# Mutating a minibinder against competence protein J

The target is competence protein J (ComJ): MNNKNIQTVDLLITHSQILLRSRDYDEKLSQWGKGNVSQGAVIHKDYVIFDPLPEDAFGANVNIKIENTFNLDENAQRCIVVPFFITDKNKLQVASATEKFDININVTNKTYSLYYEICEGDEIYYNFTLVPEKDTVTAKFLLDDPWGGKKDNPLKEGVF

The starting binder is a helical miniprotein of 65 residues: SFSFKEIMERNIAELHAFEQANPEKYREPLEEALALFEEFEKTEDEKVQKALIDQVKLVQKMNPP

Modelled complex:
């Protein structure tokens, strides 16, 4: 079926949001509370939205990949892990407020650990890495970062 | 590369467009951002700067994909 494990898109970043979802757009799942703005994420089972953070990242490469094990990008500044469920693999999409891309990679599992990375190489880029889930993860930061993230600090799921 | 002021002016111009399309939803949050921008321009205070960034992001995120 699909025989690739990575897809890269050039995403126009609008309304200060990058979204990964495995289902159709849902306005109720797309809401941000003040707590979500503070933590930089809205986390639902199959529908996650991250703050892209760097204020001058108007367009960026976003890498969406499947790996058997997670390897931190050498350029990662922020890293967050969340549980992520594949509700419909044919509706796996990465989006901003103004555009979306269908992601056609070799999804073979229903449950993944999703690793979100904000990376600074020559330019800002983003990674979304899906790792087959062996044990349930809880949402947490994996790095101390310049935006207030601290390694092992939890993130709250849902809107708050 | 753009300065912080140029980035905020661009972002606020976008929020004015949101308000024009839906004044009931965006008028008050935008007015709060404008008040913070004015205060930052006068003081250059780092706490005001952070509050401004956070308020602009809040309003941007009120307009979902």
């Amino acid at each position: 079926m699909n025989n690739k494990n990575i897809q890269t898109v050039d995403l126009l970043i609008t309304h200060s949001q990058i979204l990964l979802r495995s289902r159709d757009y849902d306005e109720k799942l797309s809401q941000w509370g003040k707590g979500n703005v503070s933590q930089g994420a809205v986390i639902h089972k199959d529908y996650v939205i991250f703050d892209p953070l760097p204020e001058d990242a108007f367009g960026a490469n976003v890498n969406i990949k499947i790996e058997n094990t997670f390897n931190l990008d050498e350029n990662a500044q922020r890293c967050i892990v969340v549980p992520f469920f594949i509700t419909d693999k044919n509706k796996l999409q990465v989006a901003s407020a103004t555009e979306k891309f269908d992601i056609n990679i070799n999804v073979t599992n229903k449950t993944y650990s999703l690793y979100y990375e904000i990376c600074e190489g020559d330019e800002i880029y983003y990674n979304f890495t899906l790792v087959p889930e062996k044990d349930t993860v809880t949402a947490k930061f994996l790095l101390d970062d310049p935006w207030g993230g601290k390694k092992d600090n939890p993130l709250k799921e849902g809107v708050f | 590369s753009f300065s912080f002021k140029e980035i905020m002016e661009r972002n606020i111009a976008e929020l004015h467009a949101f308000e024009q399309a839906n004044p009931e939803k965006y008028r008050e949050p935008l007015e709060e951002a404008l008040a913070l921008f004015e205060e930052f321009e006068k003081t250059e205070d780092e706490k005001v700067q952070k509050a401004l960034i956070d308020q602009v992001k809040l309003v941007q995120k009120m307009n979902p994909p």

The site on ComJ combines loop residues, including H15, S16, W32 and D51, with helical residues such as S30 and K34. The starting binder meets it mainly through helix 3 and the tail that follows. Binder K57 and K61 form salt bridges with target D51, binder L58 lies against target K34, and the tail runs past target H15 toward Y25 and A97. Helix 1 also contributes, with binder I7, R10 and F18 touching target E55, F58 and H15, respectively.

All structures and binding outcomes here are computed predictions, and none has been measured in an experiment.

## Design 1: K to E at position 61

This mutation is predicted to impair binding severely. Binder K61, on helix 3, hydrogen-bonds to target S16, lies against W32 and pairs with D51. With glutamate there, the binder has no reliable placement on ComJ. A likely reason is that a negative charge now faces an aspartate, and the lysine's hydrogen-bond donor is gone too. The starting design remains the running best.

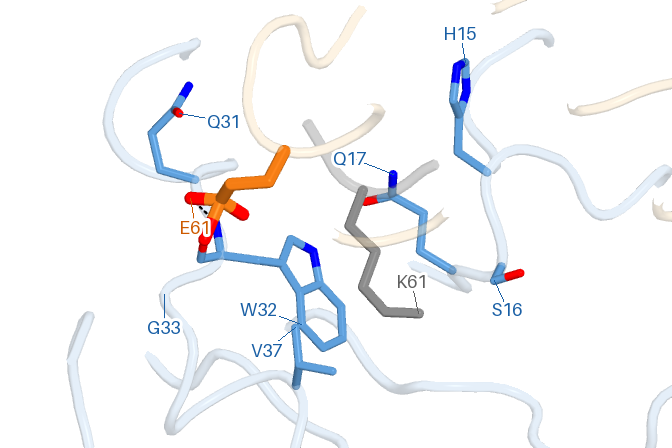
K to E at position 61, with the old side chain gray, the new one orange, and target residues including S16, Q17 and W32 blue. Dashes in these pictures mark polar contacts in a single prediction; the text follows the consensus of the predictions, so the two can differ.

## Design 2: N to V at position 63 and P to F at position 65

By the model, this design is less likely to bind. In the starting tail, the backbone of binder N63 hydrogen-bonds to target H15, while binder P65 bonds through its backbone to target Y25 and nestles against Y25, S96 and A97. The mutant cannot be placed with confidence, and the effects of its two hydrophobic substitutions cannot be separated. Neither is kept.

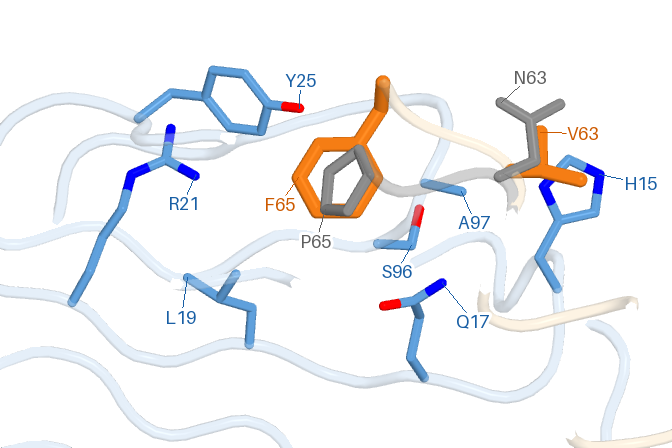
N to V at position 63 and P to F at position 65, with target H15, Y25, S96 and A97.

## Design 3: K to R at position 57

Predicted affinity is higher with arginine. Binder residue 57 gives up its salt bridge to target D51 and rests against target V37, and the whole binder shifts. Binder E32 gains a salt bridge to target K34, and binder L58 reaches target W32. At target H15, binder Q60 trades packing for a backbone hydrogen bond, while binder N63 loses its hold.

Since the charge is unchanged, the benefit probably comes from this new seating as a whole. The design with R57 becomes the running best.

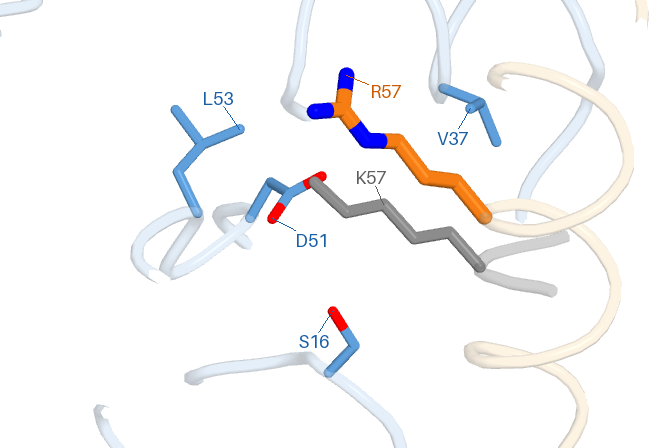
K to R at position 57, with target S16, V37, D51 and L53.

## Design 4: E to K at position 44 and D to V at position 54

Together these mutations are predicted to improve binding. Binder D54, on helix 3, only grazes target V37, whereas valine fits against both V37 and K34. A small hydrophobic group suits a surface made of valine and the aliphatic stem of lysine. Binder position 44 is in a loop and has no lasting target contact with either side chain. V54 offers the more visible explanation, but neither mutation is tested alone. Both are carried forward.

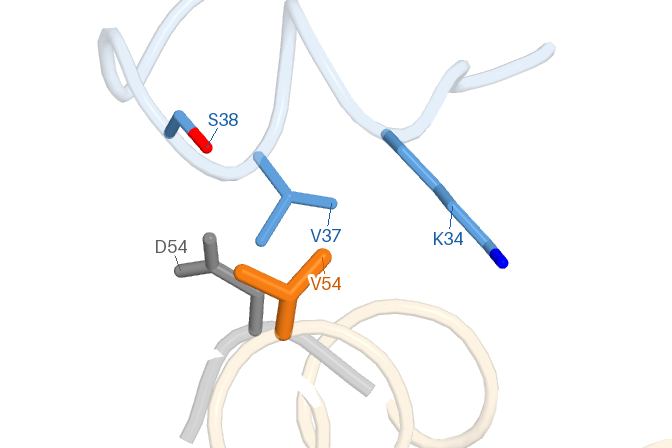
D to V at position 54, with target K34, V37 and S38.

## Design 5: Y to T at position 26

The model makes this design much less likely to bind. Binder Y26, on helix 2, just brushes target H15, and threonine makes no persistent contact. The backbone hydrogen bond from binder Q60 to target H15 also disappears. The large ring may therefore support the binder's shape near H15 in a way a short, branched side chain cannot. Y26 stays.

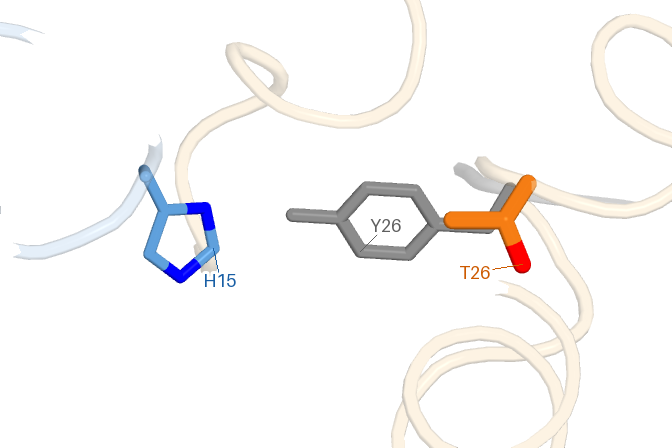
Y to T at position 26, with target H15.

## Design 6: N to R at position 63 and P to N at position 64

Predicted affinity is far lower for this pair. In the running best, binder N63 hydrogen-bonds to target Q17 and binder P64 leans on target H15. Arginine reaches instead to target Y25 and A97, bonding to the A97 backbone, while the new asparagine at 64 lets go of the target. The added contacts apparently do not repay the lost ones, and the pair is dropped.

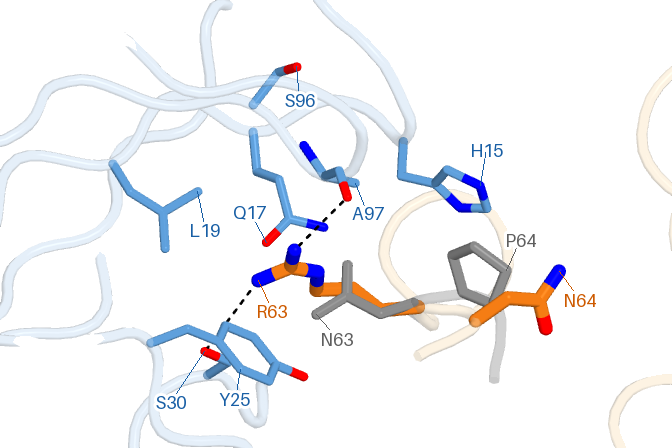
N to R at position 63 and P to N at position 64, with target H15, Q17, Y25 and A97.

## Design 7: P to N at position 64

On its own, this mutation is predicted to be harmful. Binder P64 offers target H15 a nonpolar ring and probably stiffens the tail, while asparagine loses the contact and allows more motion. The penalty is smaller than in design 6, suggesting that R63 adds a cost of its own there. Proline is retained.

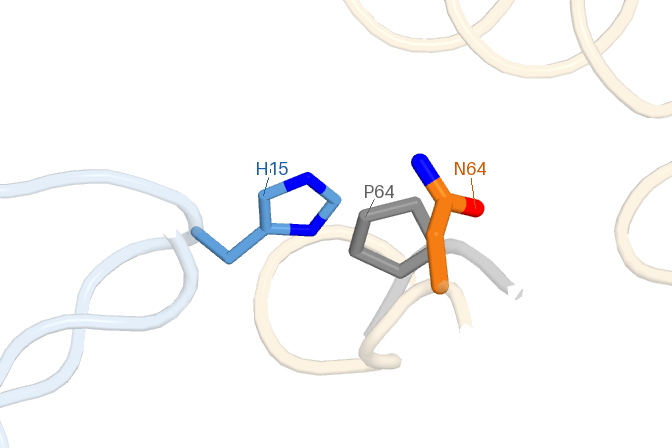
P to N at position 64, with target H15.

## Design 8: R to K at position 27 and N to T at position 63

This combination is predicted to impair binding. Binder position 27, on helix 2, has no regular partner on ComJ before or after. At binder position 63, threonine gives up the hydrogen bond to target Q17 and settles against target H15, which binder P64 no longer touches. The tail looks like the source of the loss, although this design alone cannot establish that. The running best is unchanged.

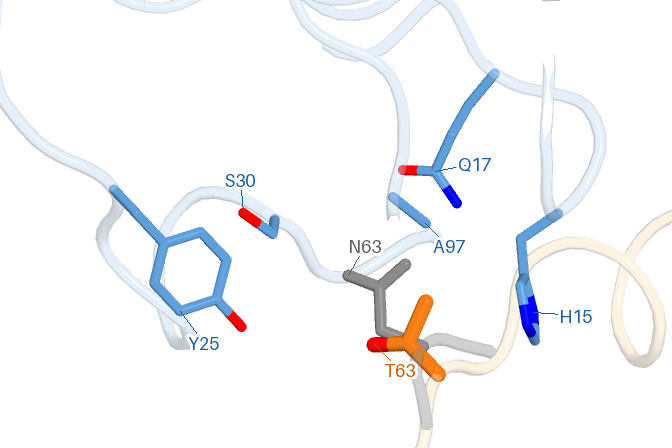
N to T at position 63, with target residues including H15 and Q17.

## Design 9: F to L at position 2

Leucine here is predicted to be helpful. Position 2 lies in the binder's N-terminal loop, and neither side chain holds a contact with ComJ, so the interface does not explain the gain. L2 joins K44, V54 and R57 in the running best.

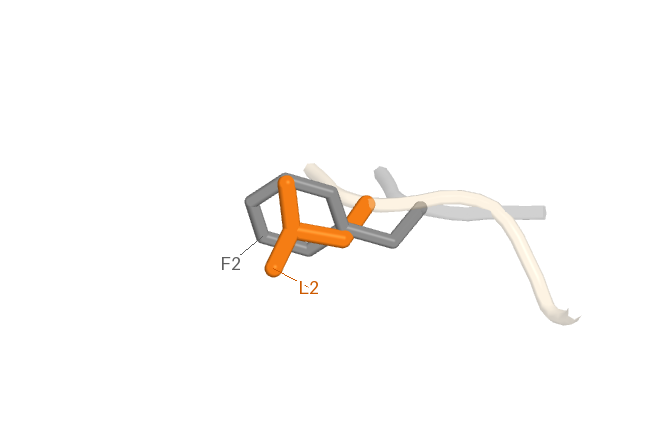
F to L at position 2, with no target residue near enough to be drawn.

## Design 10: K to R at position 61 and N to F at position 63

A large drop in predicted affinity follows. Binder R61 keeps the salt bridge to target D51, the contact with W32 and the bond to the S16 backbone, but loses lysine's other interactions with target S16 and Q17. Binder F63 leaves target Q17 for H15, and binder M62 and P64 both lose their contacts with that histidine.

Preserving the positive charge is not enough in this pair, though either bulkier side chain could be responsible. Both are set aside.

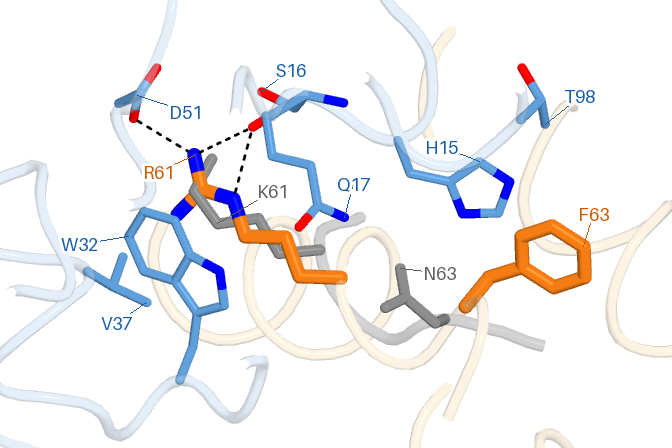
K to R at position 61 and N to F at position 63, with target H15, S16, Q17, W32 and D51.

## Design 11: L to V at position 58

With valine, the binder is less likely to bind, by the model. Binder L58, on helix 3, spans target W32, G33, K34 and V37, while valine reaches only K34 and V37. Binder K61 also loses its close packing against target D51. This patch seems to need leucine's reach as well as its hydrophobicity, and L58 stays.

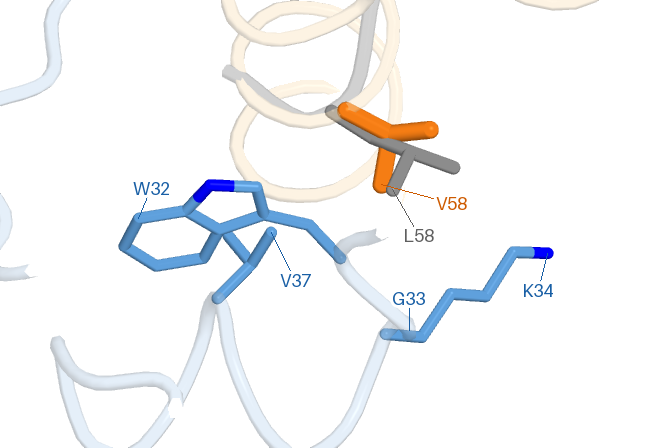
L to V at position 58, with target W32, G33, K34 and V37.

## Design 12: Q to I at position 60

Predicted affinity is lower for isoleucine. Near the end of helix 3, binder residue 60 keeps its backbone hydrogen bond to target H15, and the new side chain even adds contact with that histidine. These contacts do not account for the loss, though a β-branched residue may suit the helix less well. Glutamine is kept.

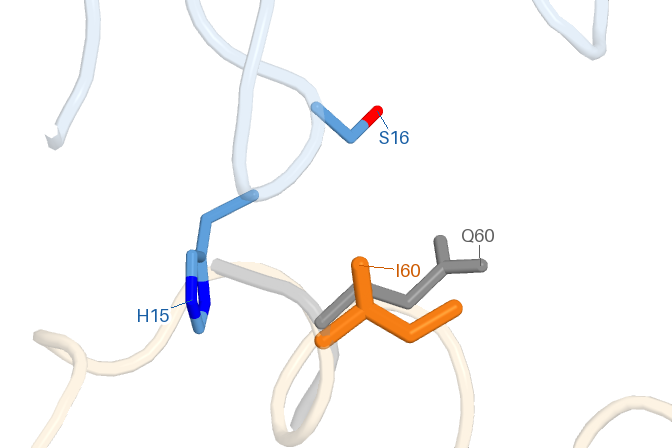
Q to I at position 60, with target H15 and S16.

## Design 13: V to I at position 59

This small enlargement is predicted to impair binding. Binder residue 59 sits on helix 3 but makes no sustained contact with ComJ as either valine or isoleucine. Any cause is presumably indirect, perhaps crowding within the binder. V59 remains.

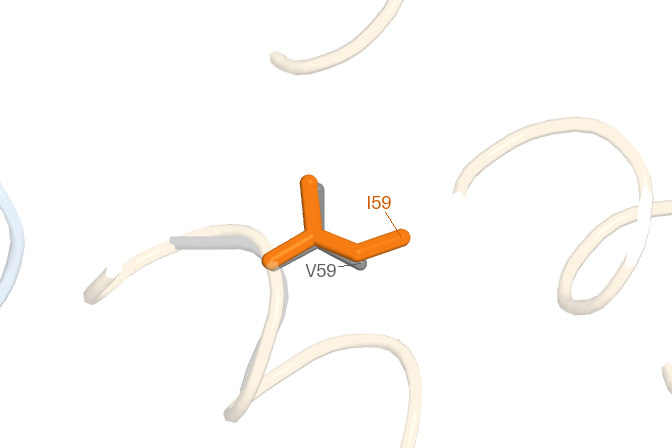
V to I at position 59, with no target residue close enough to show.

## Design 14: N to T at position 63

Threonine alone is predicted to be harmful. As in design 8, binder residue 63 exchanges its hydrogen bond to target Q17 for contact with target H15, and binder P64 comes away from H15. The mutation at binder position 27 is thus not needed for this pattern. Threonine is polar, but its hydroxyl probably cannot reproduce the reach and geometry of asparagine's amide. N63 stays.

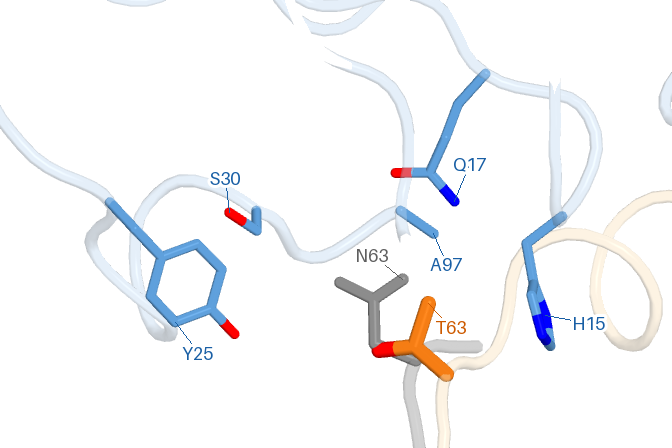
N to T at position 63, with target H15, Q17, Y25, S30 and A97.

## Design 15: F to Y at position 18

The mutation is predicted to be harmless, leaving modelled binding about the same. On binder helix 1, either aromatic ring rests against target H15, and the added hydroxyl finds no new partner. With no clear gain, the running best keeps F18.

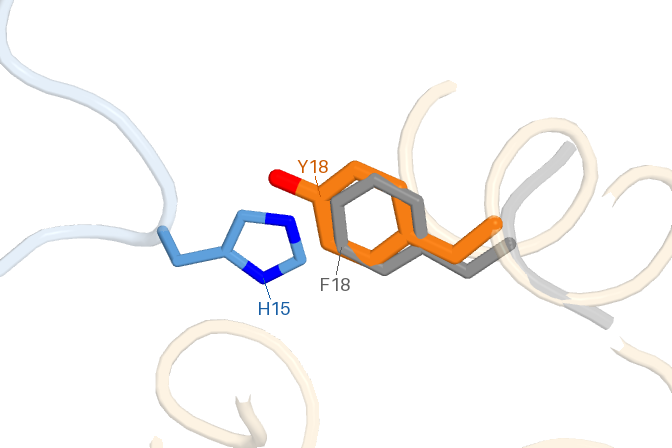
F to Y at position 18, with target H15.

## Design 16: N to L at position 63

Leucine is predicted to impair binding greatly. It is close to asparagine in size, but its side chain cannot make the hydrogen bond that binder N63 offers target Q17, and the model finds no dependable arrangement for the complex. This supports the idea that the amide itself matters in the tail. The mutation is discarded.

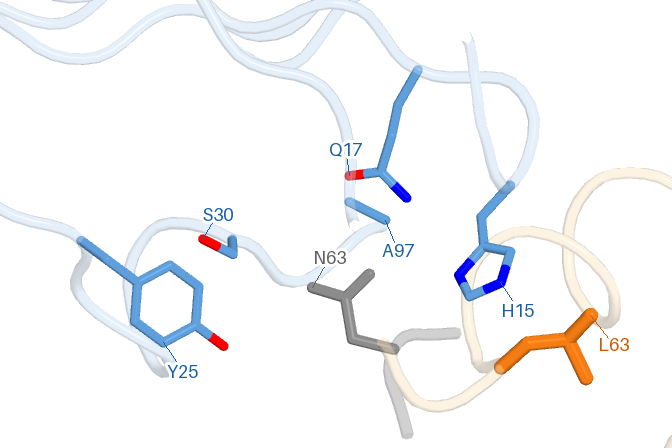
N to L at position 63, with target residues including H15, Q17 and Y25.

## Design 17: L to W at position 58 and K to L at position 61

By the model, this double mutant is far less likely to bind. Binder L58 and K61 normally both touch target W32, with the lysine also tied to target S16 and D51. After the change, the binder's position is uncertain. Losing the lysine's amino group is a plausible cause, in line with design 1, but tryptophan may also be too bulky. Neither is carried forward.

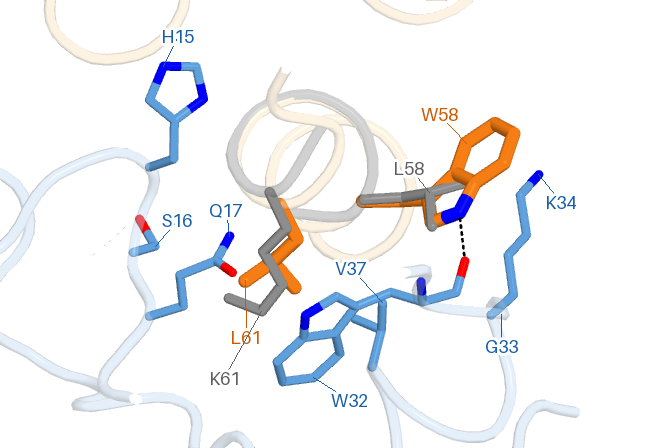
L to W at position 58 and K to L at position 61, with target S16, W32, K34 and V37.

## Design 18: Y to F at position 26 and Q to P at position 55

The pair is predicted to be very harmful. Binder Y26 and Q55 make only glancing contact with target H15 and K34, respectively, yet the mutant has no trustworthy docking position. Proline lacks a backbone NH and could distort helix 3, which carries most of the interface. A cost from removing the tyrosine hydroxyl cannot be excluded. The running best stands.

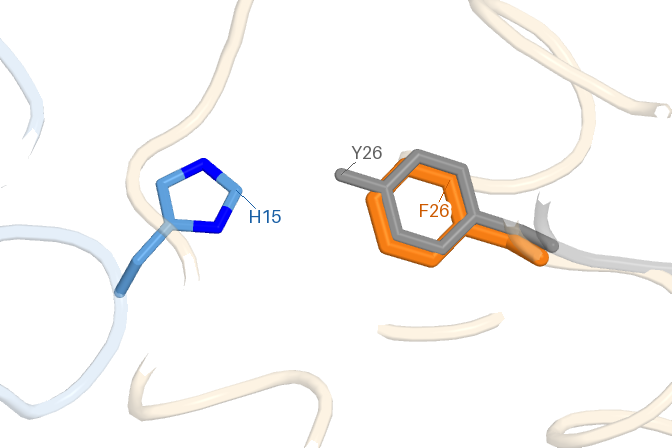
Y to F at position 26, with the variant overlaid on the earlier design's placement beside target H15.

## Design 19: L to I at position 58 and Q to N at position 60

These mutations give much lower predicted affinity. Binder I58 touches only target K34, losing W32, G33 and V37. Binder N60 keeps the backbone bond to target H15 and adds packing there, plus a hydrogen bond to target S16. Further new links join binder K25 to target E27 and binder N63 to target Y25.

Meanwhile, binder K61 loses a hydrogen bond and packing with target S16, and the salt bridge from binder E32 to target K34 breaks. The original contacts seem to be worth more than their replacements, although the loss cannot be assigned to one mutation. Neither is kept.

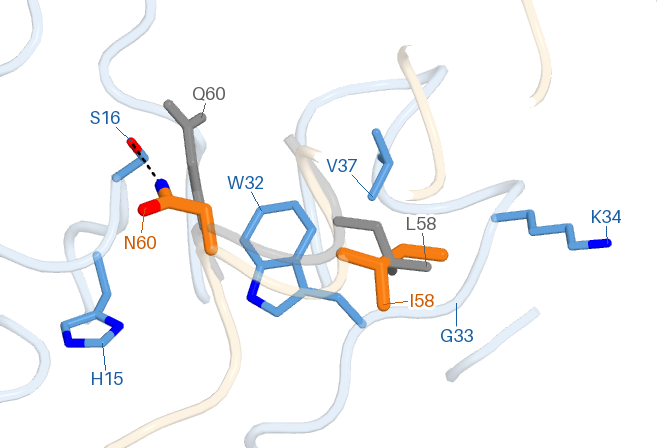
L to I at position 58 and Q to N at position 60, with target H15, S16, W32, G33, K34 and V37.

## The final design

The best design overall is design 9: SLSFKEIMERNIAELHAFEQANPEKYREPLEEALALFEEFEKTKDEKVQKALIVQVRLVQKMNPP

It carries F to L at position 2, E to K at position 44, D to V at position 54 and K to R at position 57. Its predicted affinity is far higher than that of the start, and its interface is modelled with confidence.

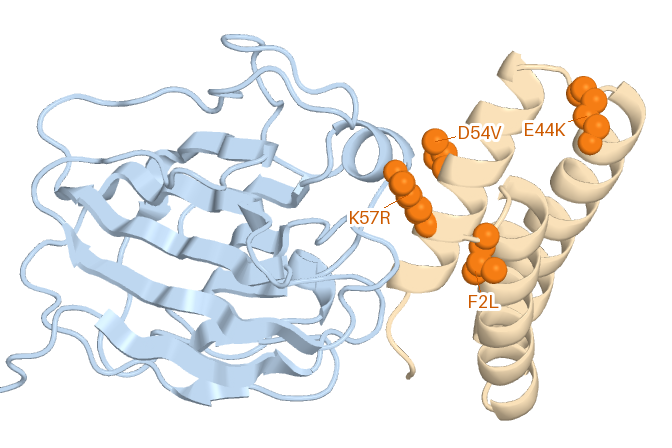
The whole final complex, with ComJ pale blue, the binder pale orange and the side chains that differ from the start as orange spheres.

## What ComJ wants from a binder

The predictions favor an interface carried by helix 3 and its tail. Its polar center is a lysine at binder position 61, which pairs with target D51, hydrogen-bonds to S16 and lies against W32. Beside it, the target patch formed by W32, G33, K34 and V37 is best covered by leucine at binder position 58. Arginine is favored over lysine at binder position 57. Binder V54 adds hydrophobic contact, though it is only tested together with K44, and binder E32 supplies an acidic partner for target K34.

In the binder's tail, the predictions favor asparagine at 63 for its bond to target Q17, and proline at 64 against target H15. That histidine also takes hydrogen bonds with the backbone of binder Q60 and M62, and accepts either phenylalanine or tyrosine at binder position 18. With little or no direct contact, binder L2, Y26 and V59 are still preferred to the alternatives tried.

The model argues against reversing the charge at binder position 61, putting β-branched residues at 58 or 60, replacing the amide at 63 or the proline at 64, and probably placing proline within helix 3. Extra contacts are no guarantee of higher predicted affinity, especially when they come at the expense of those made by binder L58, K61, N63 and P64.